# Designing a minibinder against a Xanthocytophaga glyoxalase-family protein

The target is a glyoxalase/bleomycin resistance/extradiol dioxygenase family protein from Xanthocytophaga.

Target sequence, possibly a single domain: MEFRTIVIRSSNISVVAEFYSKLGLIFEYHQHGNGAFHYACTLKNITFEIYPLLKSQTTADTSTRLGIAIENFDTVLTAFSPEQILKAPHQTEWGEVAIVQDPDGRKIEIYRT

Starting binder sequence: GVLRRFRDRLRPADPDRRLAPDETRILHAGVVLVIERLPDGRARLLYVGPASDVAERPRFPDGPVIPYTREALAEVVAEFEALR

This is the structural model for those sequences.
């Protein structure tokens, strides 16, 4: 069993995709058939997608957390503003981690590989 | 690099131009690329610029042709960062 797809939704997909692109992800802006335009990136076995809000939504769901392990930890963190860094790098039982906040307010855990 | 031929041609373009069906917007490391997907699977670079400046995106219909690969896209972005 493995994750194949992660979808998040936003009222401003360009601003959110720019945020995640700073982690080193490469997003394509595209459409599947007659569906909504969205940003998508493909990691090895996982597709990460950023879609517009559903018609039933007025705001993004911000309770979802993502944990991402990266090799260029120090370099990547310099791309975020101090306001975006909620917690500076610190040690935990799961390794060294920093917490950043995406433009919708989601907390993103960045782990040093 | 591919951008050296276009360094003096990076100018503001029409910010309201919509993507054509064979065009793709790419975001990497806070940089926007707009490419034209070619029939042979390669990409023609139409725009490169910071993601924060969407309104001033020049278009280059005679831009360089590159492989449509993660590595080639990342190299364009790295060259752009080195030039600005």
């Amino acid at each position: 069993m493995e994750f194949r797809t992660i979808v998040i939704r936003s009222s401003n997909i360009s601003v959110v995709a720019e945020f995640y692109s700073k982690l080193g992800l490469i997003f394509e802006y595209h459409q599947h058939g007659n569906g909504a335009f969205h940003y998508a990136c493909t990691l090895k076995n996982i597709t990460f997608e950023i879609y517009p809000l559903l018609k039933s939504q007025t705001t993004a769901d911000t309770s979802t957390r993502l944990g991402i392990a990266i090799e260029n930890f120090d370099t990547v963190l310099t791309a975020f503003s101090p306001e975006q860094i909620l917690k500076a790098p610190h040690q935990t039982e799961w390794g060294e981690v920093a917490i950043v906040q995406d433009p919708d307010g989601r907390k993103i855990e960045i782990y040093r590989t | 690099g591919v951008l050296r031929r276009f360094r003096d041609r990076l100018r503001p373009a029409d910010p309201d131009r919509r993507l054509a069906p064979d065009e793709t917007r790419i975001l990497h490391a806070g940089v926007v690329l707009v490419i034209e997907r070619l029939p042979d699977g390669r990409a023609r670079l139409l725009y490169v610029g910071p993601a924060s400046d969407v309104a001033e995106r020049p278009r280059f219909p005679d831009g360089p042709v590159i492989p449509y690969t993660r590595e080639a896209l990342a190299e364009v972005v790295a060259e752009f960062e080195a030039l600005r």

All structures here are models, and every effect on binding is an estimate drawn from them that has not been tested in the laboratory.

## 1. His28Trp

What happens when the binder's His28, which rests against target Gly24 and Ile26 and hydrogen-bonds to the backbone of Leu25, becomes tryptophan? Predicted affinity is much lower than for the starting design, which remains the parent sequence. The mutant cannot be placed reliably on the target. Histidine's small, polar ring may fit this target loop in a way that a bulky indole cannot.

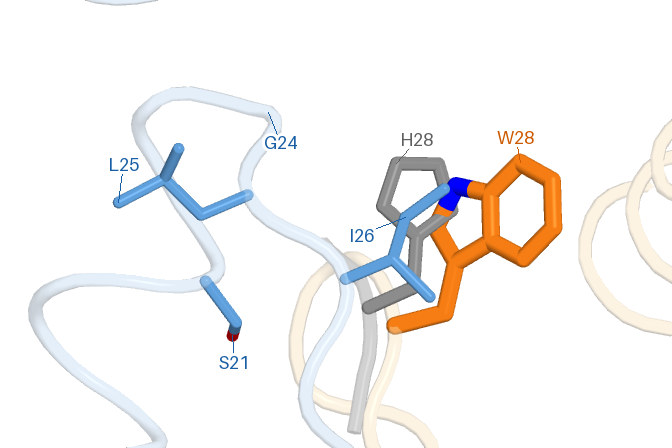
His28Trp beside target Ser21, Gly24, Leu25 and Ile26, with the old side chain in gray, the new in orange and the target's residues in blue. Each close-up shows one of several predicted models, with close polar atoms joined by dashes; the text goes by what most predictions agree on, which may be fewer bonds.

## 2. Arg25Tyr

Binder Arg25, in the first strand, makes a backbone hydrogen bond with target Tyr29 and lies against Tyr29 and Tyr39; how does tyrosine compare? The mutation is computed to be unfavorable and is dropped. Tyrosine keeps these contacts, but binder Ala51 loses touch with target Glu18, so a small shift of the binder may be responsible.

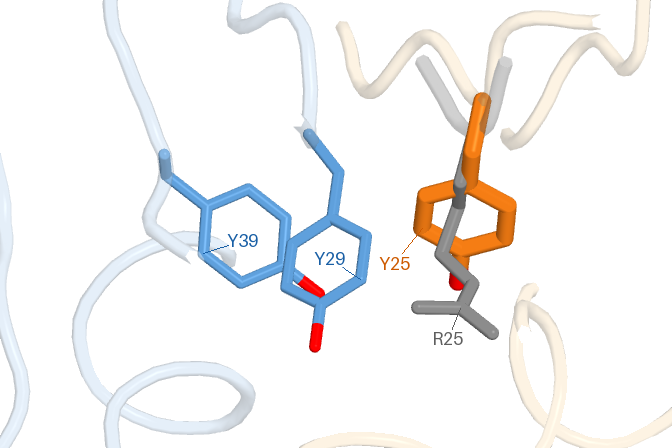
Arg25Tyr with target Tyr29 and Tyr39.

## 3. Leu19Phe and Ile26Lys

What if binder Leu19, a loop residue grazing target Tyr29, becomes phenylalanine while binder Ile26, which leans on target Glu28, becomes lysine? The pair is computed to be strongly unfavorable, and no dependable model of the complex emerges. Lysine could in principle pair with Glu28, but isoleucine is better suited to a strand. Either mutation could account for the loss.

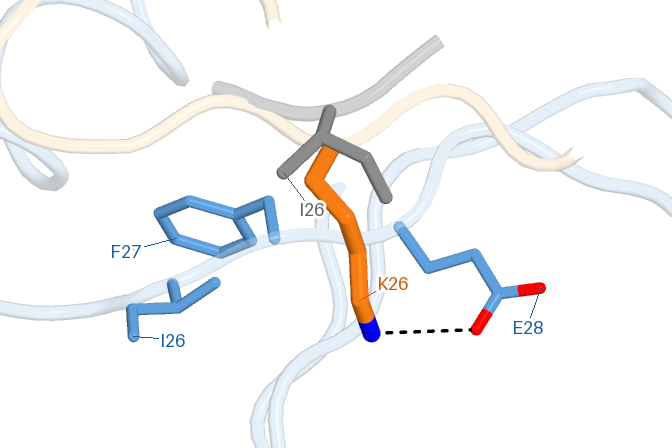
Ile26Lys with target Ile26, Phe27 and Glu28.

## 4. Thr24Lys

How does lysine fare in place of binder Thr24, a first-strand residue touching target Glu28? Predicted affinity is lower, so threonine stays. Lys24 keeps the contact and adds a salt bridge to Glu28, which leaves the decline unexplained by contacts. Perhaps an exposed ion pair is worth less than threonine's preference for strand geometry.

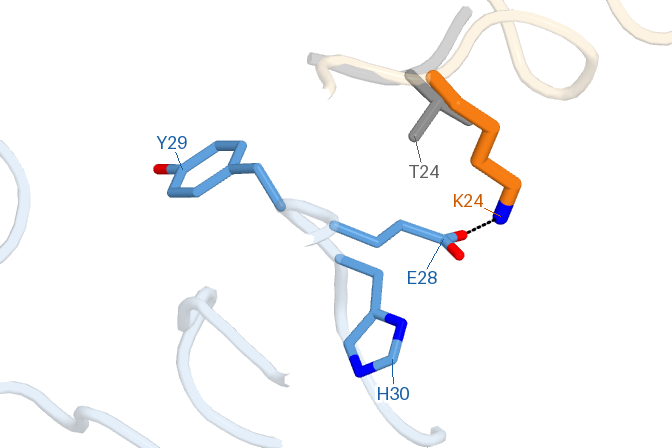
Thr24Lys with target Glu28, Tyr29 and His30.

## 5. Leu19Ile and Leu73Arg

Binder Leu19 brushes target Tyr29, and binder Leu73, in the third helix, brushes target Ile26; what follows when they become isoleucine and arginine? Predicted affinity is far lower, and the binding mode becomes uncertain. Such light contacts hardly explain this. One or both leucines may support the binder's own fold, but the pair does not reveal which.

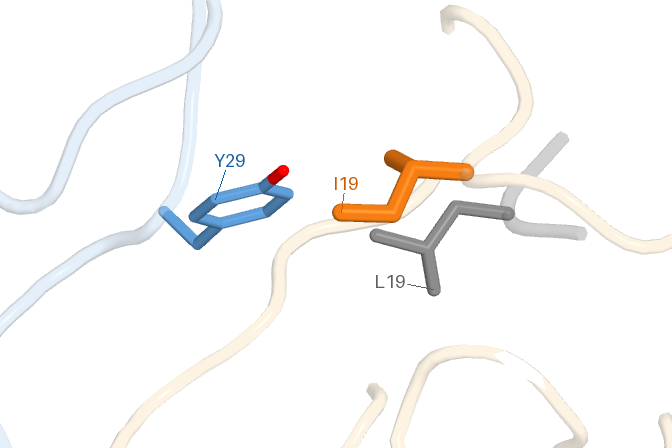
Leu19Ile with target Tyr29.

## 6. Tyr68Ala

What comes of trimming the binder's loop residue Tyr68, which hydrogen-bonds to target Glu28, down to alanine? The change is computed to be unfavorable, and the parent sequence keeps its tyrosine. Ala68 makes no lasting contact with the target. Binder Arg37 forms a salt bridge with Glu28 instead, but this apparently does not make up for the missing hydroxyl and ring.

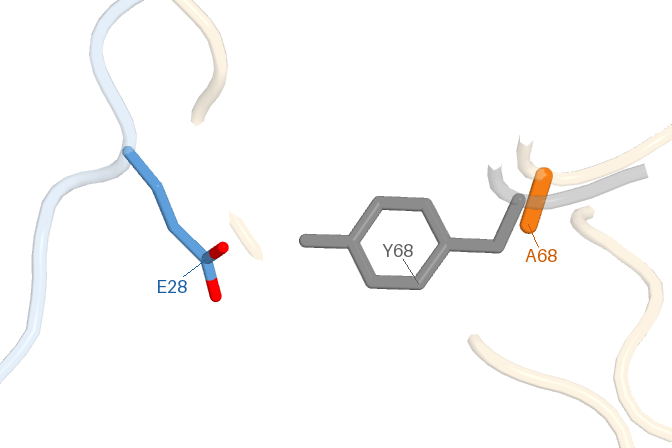
Tyr68Ala with target Glu28.

## 7. His28Glu

Binder His28 meets target Gly24, Ile26 and the backbone of Leu25; what does glutamate do there? Predicted affinity is much lower, with no trustworthy placement of the binder. A charged glutamate cannot donate a hydrogen bond to a backbone carbonyl and offers no ring for Ile26. Together with the tryptophan result, this suggests that the site selects for both shape and hydrogen bonding.

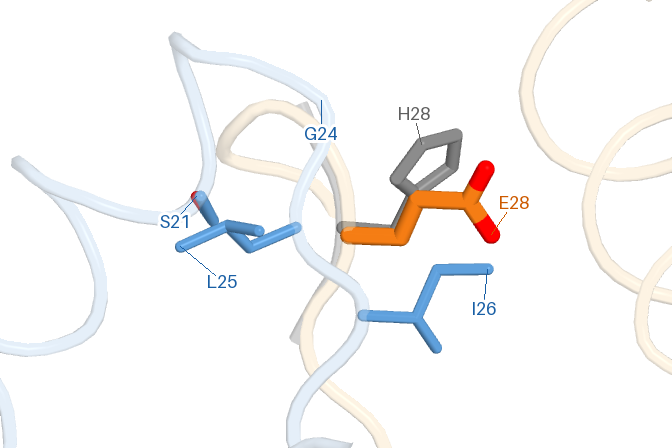
His28Glu with target Ser21, Gly24, Leu25 and Ile26.

## 8. Ala29Lys

The binder's Ala29, in the loop after the first strand, hydrogen-bonds through its backbone to target Ser21; what is the effect of lysine? The mutation is computed to be favorable, and this mutant becomes the parent sequence. The bonds to Ser21 persist and no new contact appears, so the reason is unclear. Long-range attraction to acidic target residues such as Glu18 is one possibility.

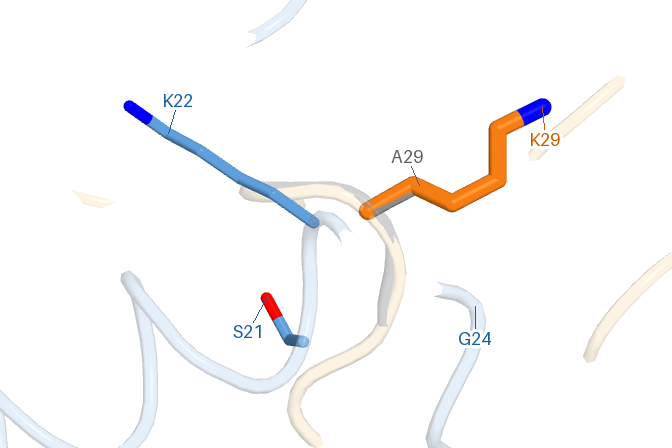
Ala29Lys with target Ser21, Lys22 and Gly24.

## 9. Thr24Val and Leu27Ala

Binder Thr24 touches target Glu28, while binder Leu27 nestles against target Ala17, Glu18 and Tyr39 and pairs its backbone with Phe27; what if they become valine and alanine? Predicted affinity is far lower, and the pair is discarded. Val24 still touches Glu28. Ala27 retains Ala17 and the backbone pairing but reaches neither Glu18 nor Tyr39. An underfilled space between the target's helix and sheet is the likely cause, although valine may contribute.

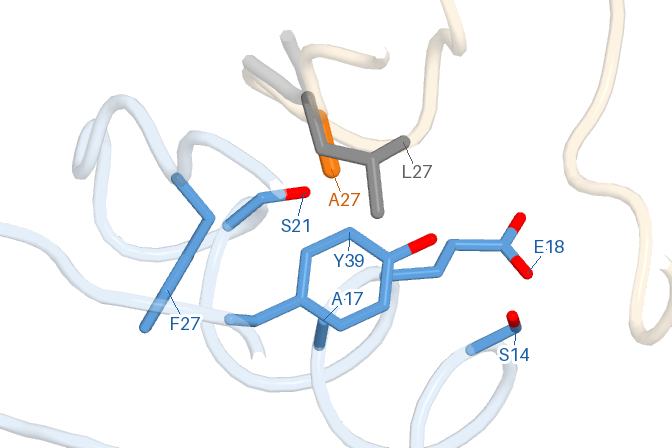
Leu27Ala with target Ser14, Ala17, Glu18, Ser21, Phe27 and Tyr39.

## 10. Arg25Ala

In the current parent sequence, binder Arg25 meets target Tyr29 through both backbone and side chain; how does alanine perform? It is computed to be unfavorable. The backbone hydrogen bond survives, but the side-chain contact disappears, suggesting that arginine's long stem usefully covers the aromatic ring.

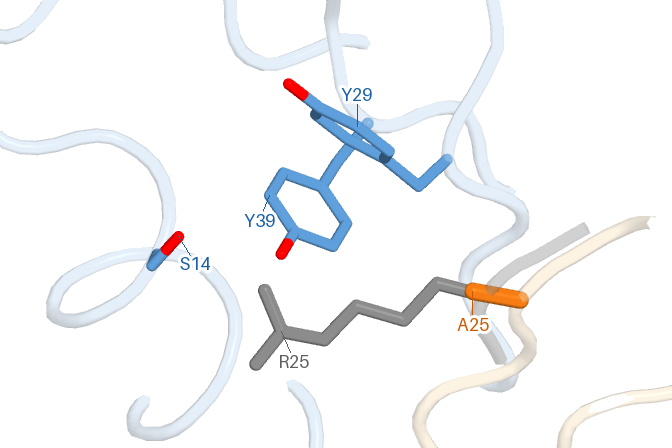
Arg25Ala with target Ser14, Tyr29 and Tyr39.

## 11. Thr24Glu

What does glutamate do in place of binder Thr24, which lies against target Glu28? Predicted affinity is sharply lower, and the model settles on no reliable arrangement. Repulsion between the neighboring carboxylates is plausible. Since lysine also lost ground, though less, the position may prefer a short, neutral side chain, with negative charge adding a further penalty.

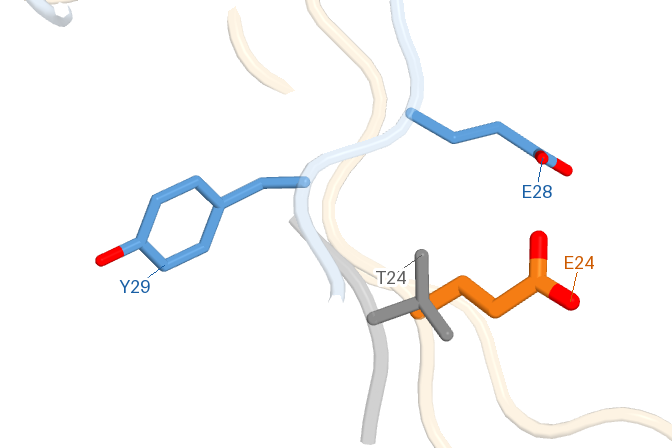
Thr24Glu with target Glu28 and Tyr29.

## 12. Ala51Leu

Ala51, in the binder's second helix, touches target Glu18; what happens when it becomes leucine? Predicted affinity is higher, and the mutation joins Lys29 in the parent sequence. Leu51 keeps Glu18 and extends to Ser14 and Val15 on the same target helix, probably burying surface that alanine left open. Elsewhere, binder Thr24 gains a hydrogen bond to the backbone of target Tyr29.

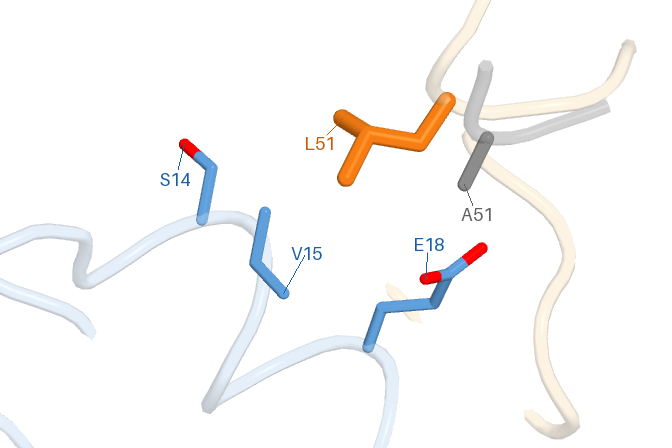
Ala51Leu with target Ser14, Val15 and Glu18.

## 13. Ile26Gly and Lys29Glu

How does the binder respond when its Ile26, resting on target Glu28, becomes glycine and its Lys29, whose backbone bonds to target Ser21, becomes glutamate? The combination is computed to be strongly unfavorable, leaving the complex poorly defined. Glycine may loosen the strand that pairs with the target, and glutamate may be repelled by target Glu18. Their effects cannot be separated here.

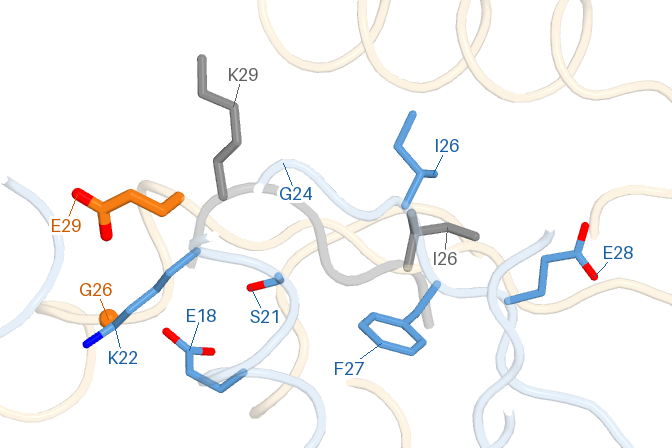
Lys29Glu and Ile26Gly with target Glu18, Ser21, Lys22, Gly24, Ile26, Phe27 and Glu28.

## 14. Thr24Tyr and His28Ser

Binder Thr24 now bonds to the backbone of target Tyr29, while binder His28 bonds to the backbones of target Gly24 and Leu25 and rests against Gly24 and Ile26; what if they become tyrosine and serine? Predicted affinity is much lower, and no credible bound structure results. Serine is probably too short to stand in for histidine, and tyrosine may put its hydroxyl too far out to mimic threonine. Either could be decisive.

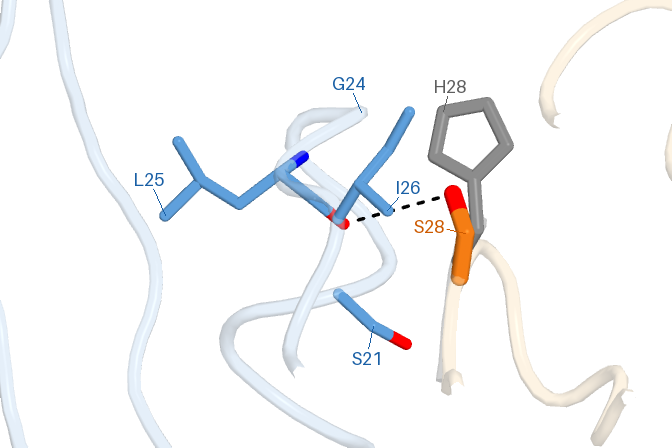
His28Ser with target Ser21, Gly24, Leu25 and Ile26.

## 15. Arg25Ser

What does serine offer in place of binder Arg25, which here hydrogen-bonds to target Tyr39 and pairs its backbone with Tyr29? The mutation is computed to be unfavorable, so the parent sequence stands. Only the backbone pairing remains at this position. Binder Thr24 trades its bond to target Tyr29 for contact with Glu28, binder His28 loses its bond to target Gly24, and binder Leu51 leaves target Val15. A short side chain here seems to let the wider interface shift.

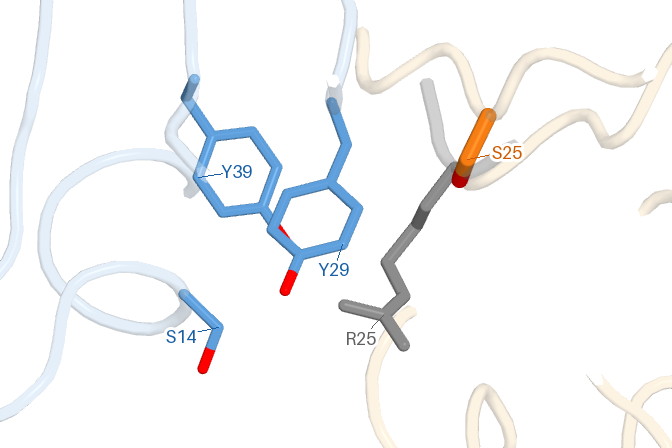
Arg25Ser with target Ser14, Tyr29 and Tyr39.

## 16. Arg25Tyr and Leu27Met

Binder Arg25 bonds to target Tyr29 and Tyr39, and binder Leu27 sits against target Ala17, Glu18 and Tyr39; how do tyrosine and methionine fare together? Predicted affinity is higher, and both enter the parent sequence. Tyr25 gives up the bond to Tyr39 but lies against Tyr29. Met27 keeps leucine's contacts and adds target Ser14, perhaps because its flexible chain reaches farther. Backbone pairing holds at both positions. Arg25Tyr alone was unfavorable in an earlier background, but methionine is never tried alone, so the credit belongs to the pair.

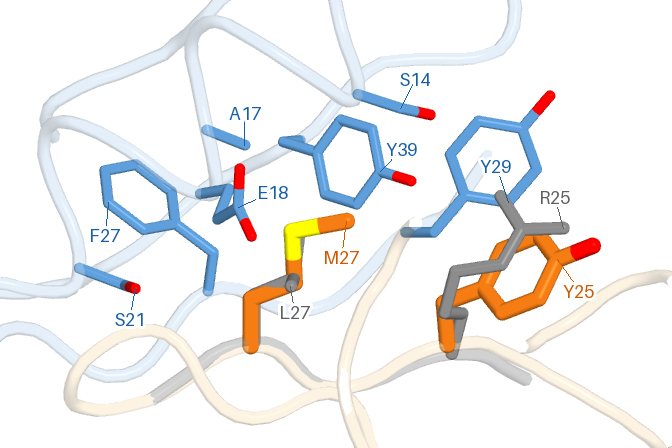
Leu27Met and Arg25Tyr with target Ser14, Ala17, Glu18, Ser21, Phe27, Tyr29 and Tyr39.

## 17. Lys29Pro and Gly30Ser

The binder's Lys29 and Gly30 both hydrogen-bond to target Ser21 through their backbones; what happens with proline and serine in this loop? The pair is computed to be highly unfavorable, and the binder's position becomes uncertain. Proline has no backbone NH to donate, and serine disfavors some turn shapes open to glycine, so either might disrupt the approach to Ser21.

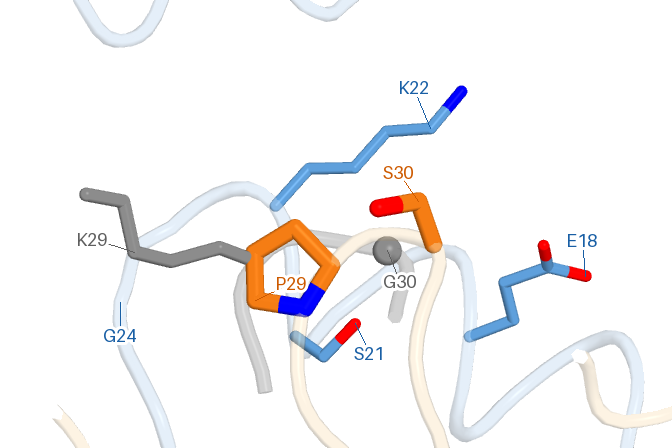
Lys29Pro and Gly30Ser with target Glu18, Ser21, Lys22 and Gly24.

## 18. His28Phe and Leu51Ala

What if binder His28, bonded to the backbones of target Gly24 and Leu25, becomes phenylalanine while binder Leu51, covering target Ser14, Val15 and Glu18, reverts to alanine? Predicted affinity is far lower. Phe28 lies against target Gly24 and Ile26, as histidine did, but loses the hydrogen bonds, and Ala51 reaches only Glu18. Binder Arg70 gains a bond to the backbone of target Gly24 and binder Leu73 meets target Ile26, evidently without compensating. Both mutations probably contribute, since Ala51 undoes an earlier gain.

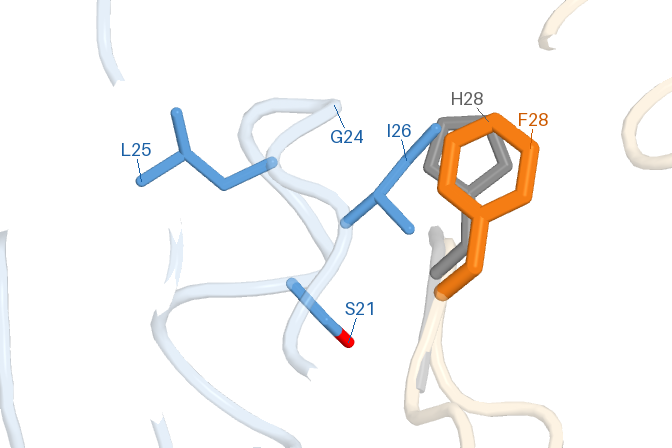
His28Phe with target Ser21, Gly24, Leu25 and Ile26.

## 19. Met27Ser

Binder Met27 lies among target Ser14, Ala17, Glu18 and Tyr39; what is the effect of serine? It is computed to be unfavorable, and methionine is retained. Ser27 preserves the backbone pairing with target Phe27 but loses all the side-chain contacts. As with alanine earlier, a small residue appears to leave this space unfilled.

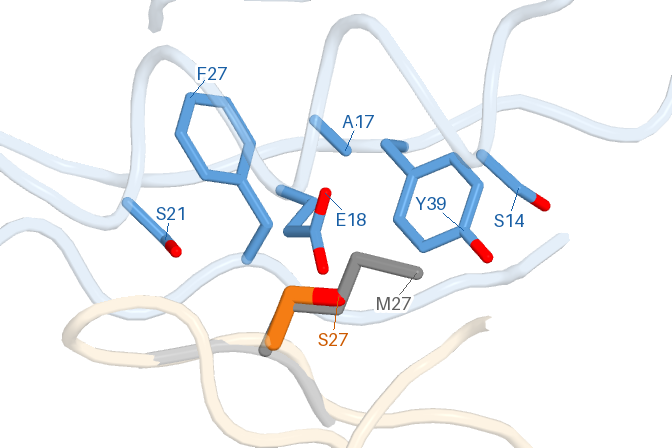
Met27Ser with target Ser14, Ala17, Glu18, Ser21, Phe27 and Tyr39.

## The resulting design

The best design is mutant 16, which carries Arg25Tyr, Leu27Met, Ala29Lys and Ala51Leu. Its predicted affinity is much higher than that of the starting design, and its interface is modeled with confidence.

Final binder sequence: GVLRRFRDRLRPADPDRRLAPDETYIMHKGVVLVIERLPDGRARLLYVGPLSDVAERPRFPDGPVIPYTREALAEVVAEFEALR

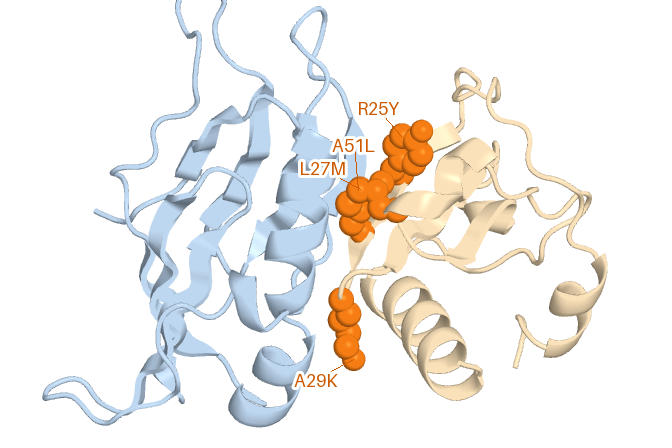
The final complex, with the target in pale blue, the binder in pale orange and the side chains that differ from the start as orange spheres.

## What this target wants from a binder

The predictions favor a binder strand that pairs with the target's own, joining the backbones of binder positions 25 and 27 to target Tyr29 and Phe27, followed by a loop whose backbone bonds to target Ser21. Binder position 28 does best with histidine, which combines a compact ring with hydrogen bonds to the target's Gly24 and Leu25 backbone.

Sizeable nonpolar side chains are favored at binder position 27, between the target's helix and Tyr39, and at 51, where leucine covers target Ser14, Val15 and Glu18. Binder position 25 prefers enough length to reach the target's tyrosines: arginine, or tyrosine in the design with Met27. Lysine is favored over alanine at 29, for uncertain reasons. Near target Glu28, the models support keeping binder Thr24 and Tyr68; binder Leu19, Ile26, Gly30 and Leu73 also stay, though they were changed only in pairs.

In the binder, the predictions argue against replacing His28, shrinking 25, 27, 51 or 68, putting either charge at 24, and making changes likely to distort the pairing strand or its loop. A new salt bridge alone is no assurance of higher predicted affinity.